Interviewer: The target is the transcription antitermination factor NusG from Rikenellaceae, and the binder is a 76-residue minibinder.

Target: MANTNNNKELQSRWLVGYCAPRSEKQVYDKLLKQGYTAYLPLAKSSRKWSDRIKIVEIPLFTSYIFVYLNNFEVYEALKSIPQLVRFVYSQGKFAEITEKEIESIKKFLTKTEGYQFSFEENQMVEVREGILKGKKGIITKLGKTKMQLRIEEFGWVVTAEILRTQAKSVE

Starting binder: QEEEEEEELEELADELLEEATENIRIMSKDSGIKSIRVLGSVLEKDDNGNYYLRLFVIYTYKDGESMAIPLTFKRR

Modelled complex:
């Protein structure tokens, strides 16, 4: 009765789910309620409200969530959770993230940063950390915790989503 | 036939992915990044019918720590 193809189809690993924007927490809750193992990285943002500081958590990567699934579970999850649009699939396979990579993201999120620069949309900023460190871009969307930058280089228009703490004003 | 169009789009996506990957390598040259892994690339169309590449990229520093960044790449 053993079938090696079925054994590979039953192997679970961390996949990258893409969900509708602003639905990440709802998708996460539905995944957990249905018994799936999932990880939604959340960045903390402090907001001053009245005479106290309120901590809010927002998705670190807009539209992305990590889910531990085998191949049969992929199709069931997509069918049962309409806001889960797809799992990232490229070059003939579902994209996988490793446990070590997830742990690095969790470690990053344990750090606390102070107040950031005051920014405005259409402002030029410089990225001060990460893969784009040293690059300059224009803020095209400014959120309370994150921003979207447009960077033009080598004939390309690149958009990137970064934390506000990862940018600094250009003097 | 749809098969011919699908093959042409796959070839375009592969070409754009190769160019985007090289651009990312050049852009990150001085960032202390040891390696870059593109987890997924999807060729998408904007409202004007122009194709662009959506990427989810994992990058690893020399100390072995990793982070992710969602990017899009569009030719000028």
């Amino acid at each position: 009765m053993a079938n090696t193809n079925n054994n590979k189809e039953l192997q679970s690993r961390w996949l990258v789910g893409y969900c509708a924007p602003r639905s990440e927490k709802q998708v996460y809750d539905k995944l957990l309620k249905q018994g799936y193992t999932a990880y939604l990285p959340l960045a903390k943002s402090s907001r001053k409200w009245s005479d106290r500081i309120k901590i809010v958590e927002i998705p670190l990567f807009t539209s992305y969530i990590f889910v531990y699934l085998n191949n049969f579970e992929v199709y069931e999850a997509l069918k049962s959770i309409p806001q889960l649009v797809r799992f990232v699939y490229s070059q003939g396979k579902f994209a996988e993230i490793t446990e070590k990579e997830i742990e690095s993201i969790k470690k990053f999120l344990t750090k606390t940063e102070g107040y950031q620069f005051s920014f405005e949309e259409n402002q030029m900023v410089e990225v001060r950390e990460g893969i784009l460190k040293g690059k300059k871009g224009i803020i095209t969307k400014l959120g309370k915790t994150k921003m979207q930058l447009r960077i033009e280089e080598f004939g390309w228009v690149v958009t990137a989503e970064i934390l506000r703490t990862q940018a600094k004003s250009v003097e | 036939q749809e098969e011919e169009e699908e093959e042409e789009l796959e070839e375009l996506a592969d070409e754009l992915l190769e160019e985007a990957t090289e651009n990312i390598r050049i852009m990150s040259k001085d960032s202390g990044i040891k390696s870059i892994r593109v987890l997924g690339s999807v060729l998408e169309k904007d409202d004007n019918g122009n194709y662009y590449l959506r990427l989810f990229v994992i990058y690893t520093y020399k100390d072995g720590e990793s982070m992710a960044i969602p990017l899009t790449f569009k030719r000028r």

What is the site like?

Designer: It combines strands, loops and a helical stretch. The binder's third strand pairs with the backbone of target V157 and T159, while its helix covers target I131 and W156. All structures and binding effects here are computed, not measured.

Interviewer: Is binding lower or higher after the binder mutations G40W+L55E+E65K+L71F?

Designer: Lower, as predicted. W40 and F71 add packing, but third-strand K65 loses the salt bridge to target K107, and second-strand F56 leaves target V16, Y64 and F66. Those losses may outweigh the gains.

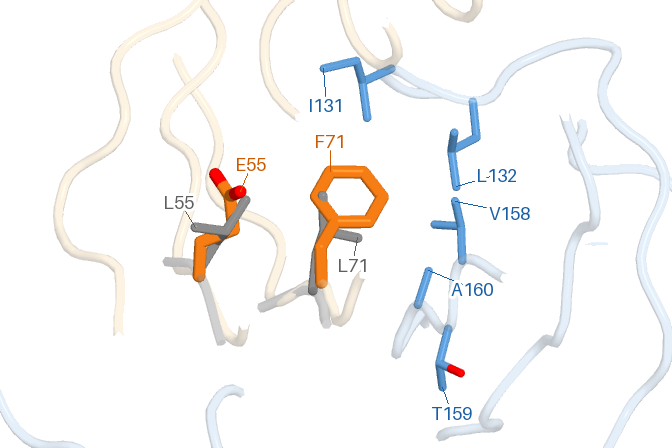
L71F and L55E are shown with target I131, L132 and A160, with old side chains gray, new ones orange and target residues blue. Dashes in these pictures mark polar contacts in a single prediction; the text goes by what most predictions agree on, which may be fewer bonds.

Interviewer: Does A20V+E65D improve binding, or is it a liability?

Designer: Neither; it's predicted to be neutral, so the start stays. Helix residue V20 meets target W156, while D65 keeps the salt bridge to target K107 but loses the hydrogen bond to target S104.

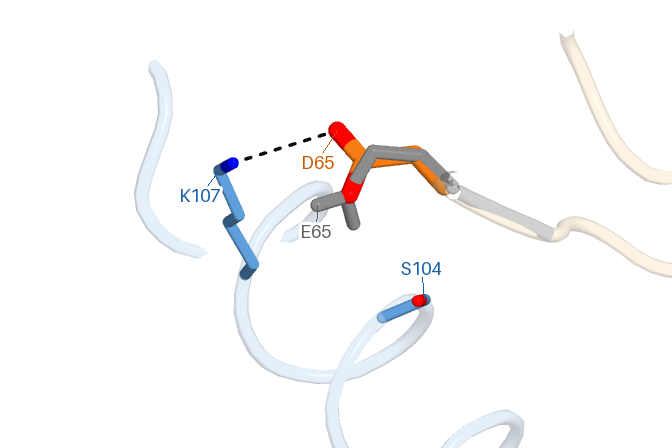
E65D is shown with target S104 and K107.

Interviewer: Does M67V+R76L reduce binding?

Designer: Yes, predicted binding falls. Third-strand M67 reaches target F61, I105 and F108, whereas the shorter valine only grazes the last, a plausible cause. Terminal L76 also loses the salt bridge to target E152.

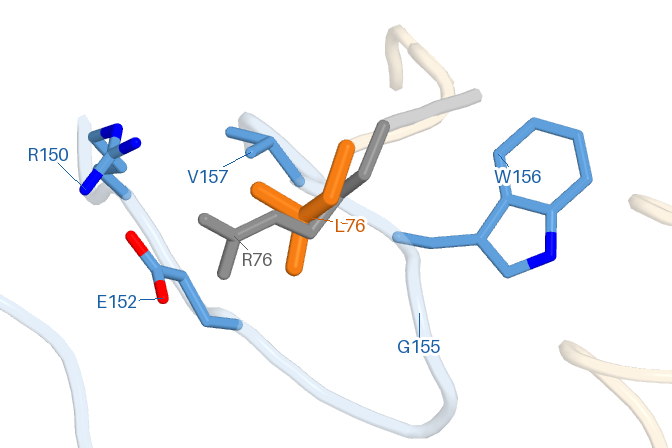
R76L is shown with target E152, G155 and W156.

Interviewer: Does S41Q+I58H+K74Y+R75T make the binder stick better?

Designer: No, predicted binding is far worse. These strand mutations replace I58 against target E101, K74 paired with target V157, and R75 against target W156. No reliable complex emerges, leaving the cause unclear.

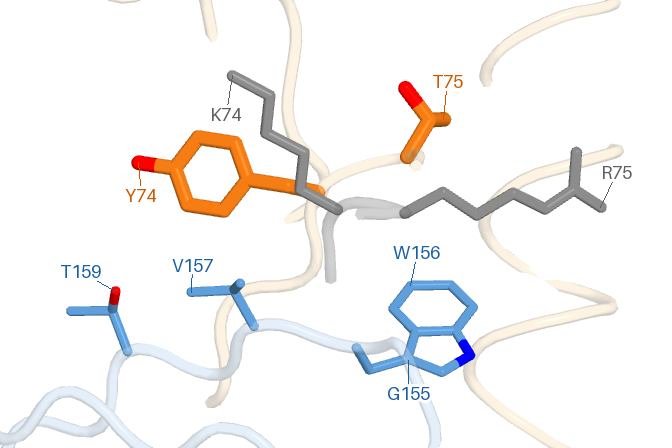
K74Y and R75T are shown with target W156 and V157.

Interviewer: Is binding lower or higher after V42I+L71A?

Designer: Higher in the prediction, making this the running best. First-strand I42 reaches target Y18 and R86, where valine has no steady contact. A71 withdraws from target A160, perhaps making room for binder I69, which now meets target A160 and I162. Neither mutation is tested alone here.

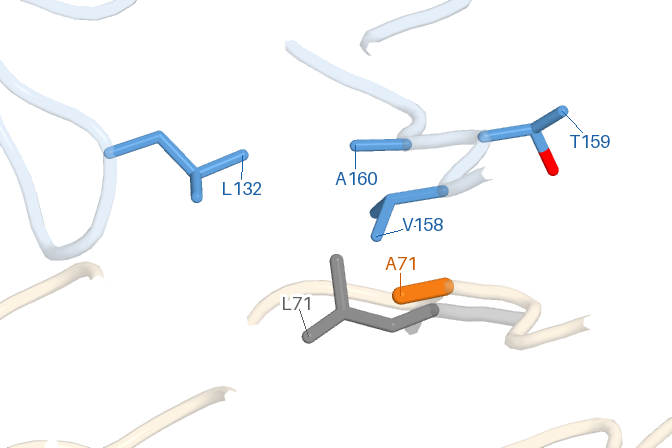
L71A is shown with target T159 and A160.

Interviewer: Is L55Y+E65N+I69V+A71H an improvement or a liability?

Designer: A large predicted liability, with no dependable placement. On the third strand, it removes the charge facing target K107, shortens I69 against target I131, and adds bulk beside target A160. Any of these could contribute.

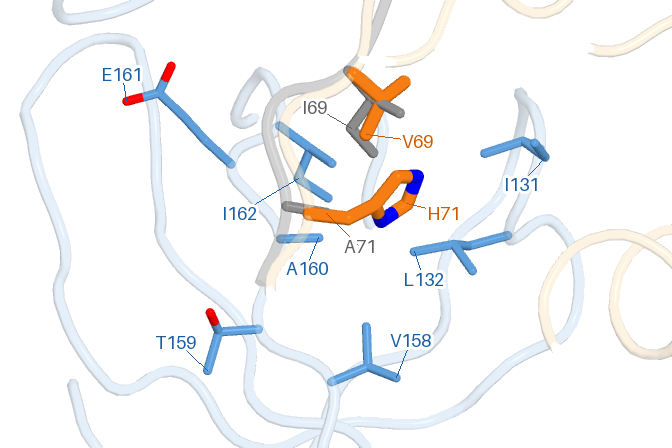
I69V and A71H, laid onto the earlier design's pose, are shown with target I131, A160 and I162.

Interviewer: Does S41D+G64P reduce binding?

Designer: Yes, sharply in the model, and the binding arrangement becomes uncertain. Both original residues only brush the target, so contacts explain little. Proline at third-strand position 64 might strain the backbone.

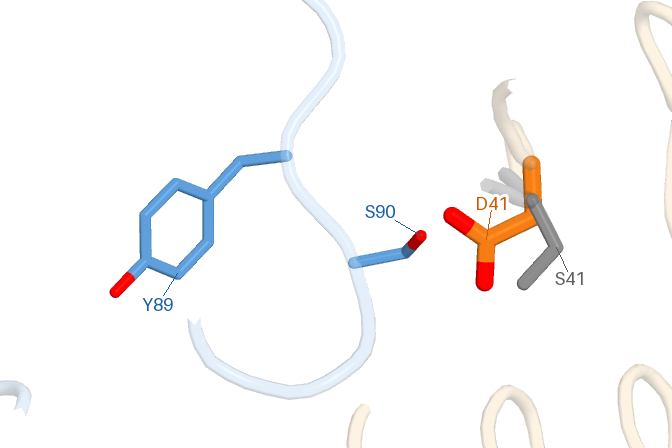
S41D is shown with target Y89 and S90.

Interviewer: Does I24L+M27L+G64L+R76H make it stick better?

Designer: No, expected binding stays roughly level. In the helix, L24 loses target I131 while L27 gains target L132 and E153, possibly an even trade. H76 hydrogen-bonds to target E152. The running best stands.

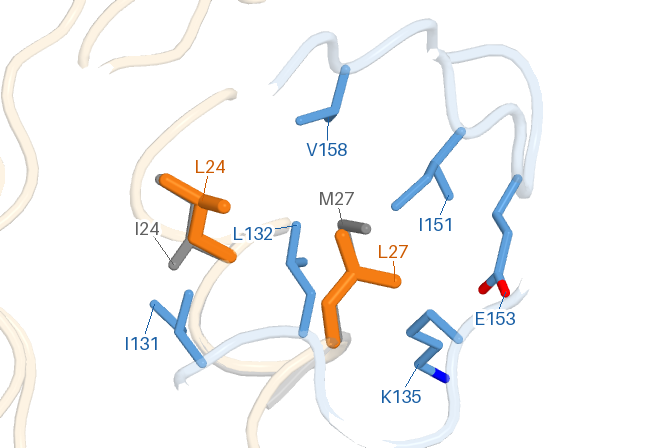
M27L and I24L are shown with target I131, L132 and E153.

Interviewer: Is binding lower or higher after I36M+R37M+S66T+K74A?

Designer: Far lower by prediction, without a trustworthy complex. Beforehand, first-strand R37 forms a salt bridge with target E101, which S66 also touches, and I36 rests on target I131. Losing that charge pair may matter, but this round cannot separate the causes.

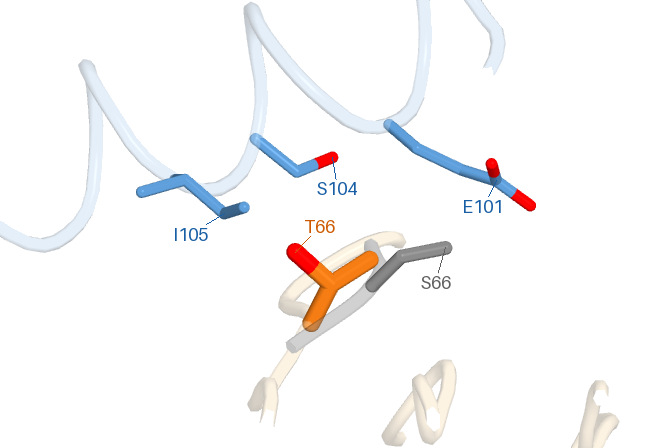
S66T, laid onto the earlier design's pose, is shown with target E101 and S104.

Interviewer: Does L17Q+A20V+S28H+Y61W help, or is it a liability?

Designer: It's a predicted liability. Helix residue H28 loses serine's packing against target I131, and second-strand W61 loses tyrosine's hydrogen bond to the backbone of target G130. The larger rings may suit that loop poorly.

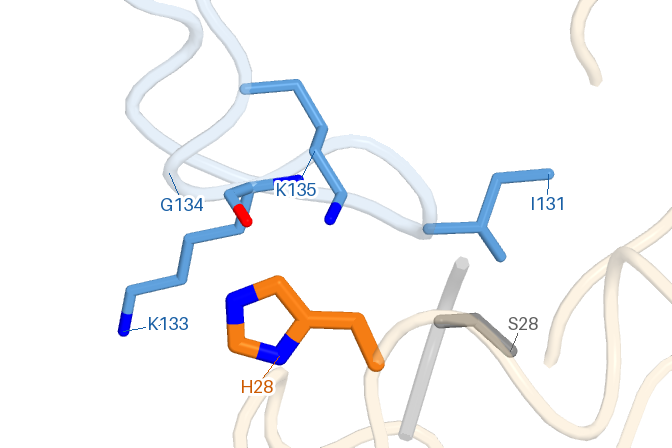
S28H is shown with target I131 and K135.

Interviewer: Does I33M+L55I reduce binding?

Designer: No, modelled binding holds, and neither is kept. Loop residue M33 settles against target G130 and I131, but binder I24 loses its contact there. Position 55 still only skims target Y64.

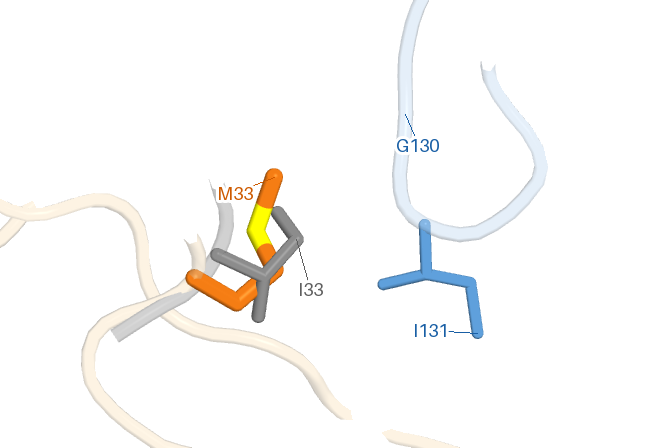
I33M is shown with target G130 and I131.

Interviewer: Does M67K+P70Y make it stick better?

Designer: No, computed binding is much worse, with no credible placement. Lysine brings charge to methionine's hydrophobic patch, and tyrosine may crowd the spot where proline meets target F61, Y64 and E161.

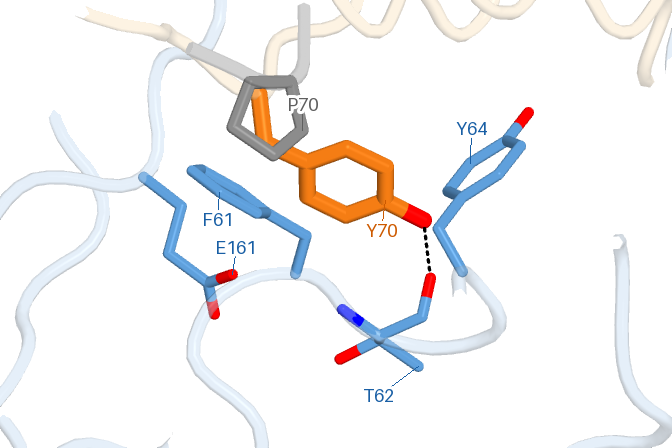
P70Y is shown with target F61, Y64 and E161.

Interviewer: Is binding lower or higher after G40D+P70V+T72S+R75K?

Designer: Higher, the prediction says, and all four join the running best. Where glycine offers little, first-strand D40 hydrogen-bonds to target Y64 and forms a salt bridge with target R86. V70 and K75 preserve their contacts, while S72 keeps only the backbone pairing with target T159. D40 is a plausible contributor, though not isolated.

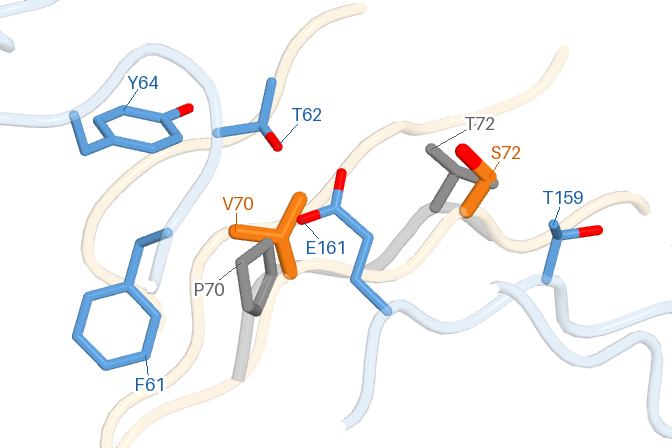
P70V and T72S are shown with target F61, Y64 and T159.

Interviewer: Is A71L+R76S an improvement or a liability?

Designer: Neither; it's neutral in the model and isn't kept. Either residue at 71 touches target A160. S76 loses the salt bridge to target E152 but retains backbone pairing with target G155, suggesting that bridge is dispensable.

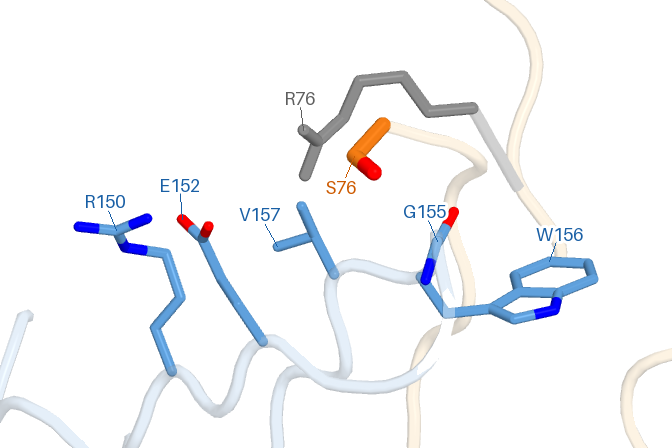
R76S is shown with target E152 and G155.

Interviewer: Does E19I+A68T reduce binding?

Designer: Yes, predicted binding drops. Helix position 19 still touches target W156, and third-strand position 68 target F61. However, binder M67 and V70 both lose that phenylalanine, so the branched threonine may displace its neighbours.

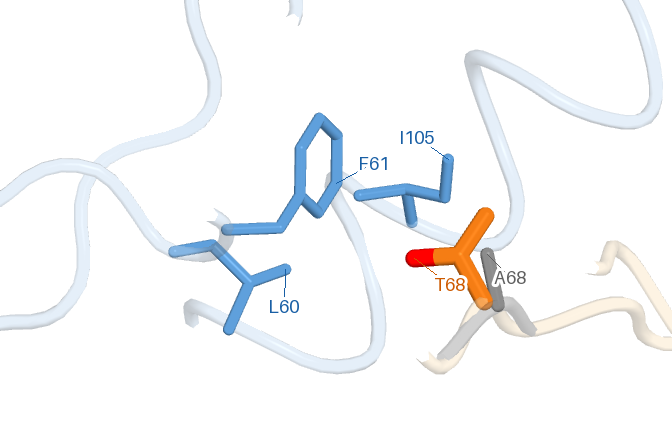
A68T is shown with target L60, F61 and I105.

Interviewer: Does E19Q+N23L+I24L+R76Q make it stick better?

Designer: Yes, expected binding improves, and this becomes the running best. Helix residue L23 adds target F154 to its contact with target W156, plausibly because leucine suits aromatic surfaces. Q19 and L24 keep their partners. Q76 trades the salt bridge to target E152 for a hydrogen bond and gains packing. Credit remains shared.

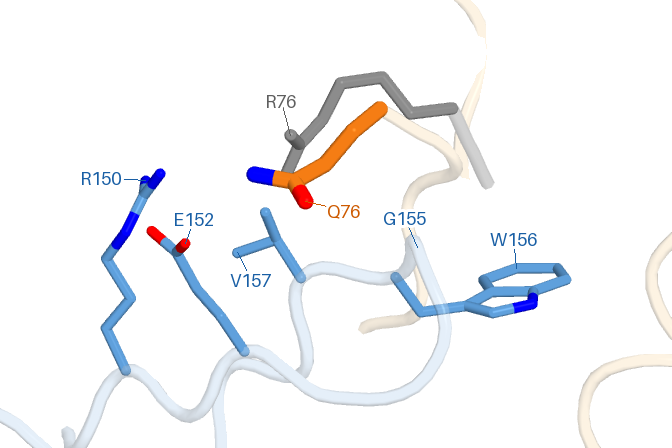
R76Q is shown with target E152, W156 and V157.

Interviewer: Is binding lower or higher after L24M+Y59H+F73E+K74H?

Designer: Far lower, as computed. H59 loses target G130, but most contacts persist, so chemistry may explain more. Third-strand E73 puts a charge against target W156 and V158, where phenylalanine supplies a hydrophobic ring.

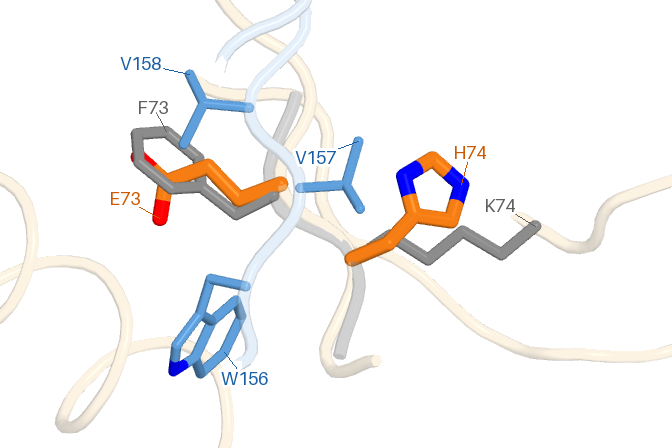
F73E and K74H are shown with target W156, V157 and V158.

Interviewer: Does I42E+F56L+S66P+A68G help, or is it a liability?

Designer: Neither; predicted binding is about the same, so the running best stays. L56 gives up target V16 and F66, and G68 recedes from target F61. Perhaps in compensation, E42 swaps packing against target Y18 for a salt bridge with target R86, and P66 gains target K100.

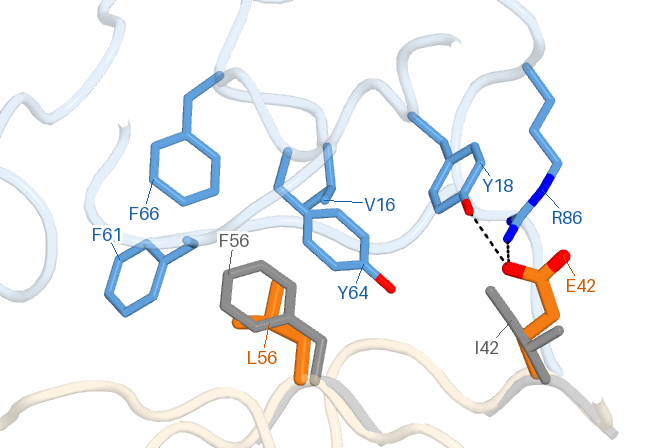
F56L and I42E are shown with target Y18, F61, Y64 and R86.

Interviewer: Which design is best overall?

Designer: The one carrying E19Q+N23L+I24L+G40D+V42I+P70V+L71A+T72S+R75K+R76Q. It is predicted to bind far better than the start, with a confidently modelled interface.

Final binder: QEEEEEEELEELADELLEQATELLRIMSKDSGIKSIRVLDSILEKDDNGNYYLRLFVIYTYKDGESMAIVASFKKQ

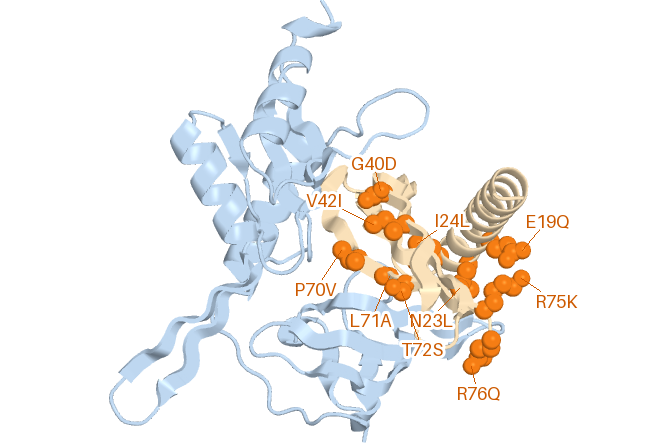
The final complex shows the target pale blue, the binder pale orange, and side chains differing from the start as orange spheres.

Interviewer: What does this target want from a binder?

Designer: The predictions favor an extended backbone, with binder positions 70, 72, 74 and 76 pairing with target E161, T159, V157 and G155. Around it they favor hydrophobic side chains: a long one at 67 for target F61, I105 and F108, phenylalanine at 73 for target W156 and V158, and leucine at 23 for target F154 and W156. Position 68 appears best kept small.

The favored polar arrangement places binder D40 by target R86 and Y64, binder R37 by target E101, and an acid at 65 by target K107. Position 76 tolerates several polar side chains.

The predictions discourage charge at 67 or 73, extra bulk at 68 or 70, and larger rings against the target's G130 and I131. Because the mutations come in groups, each of these preferences is an inference.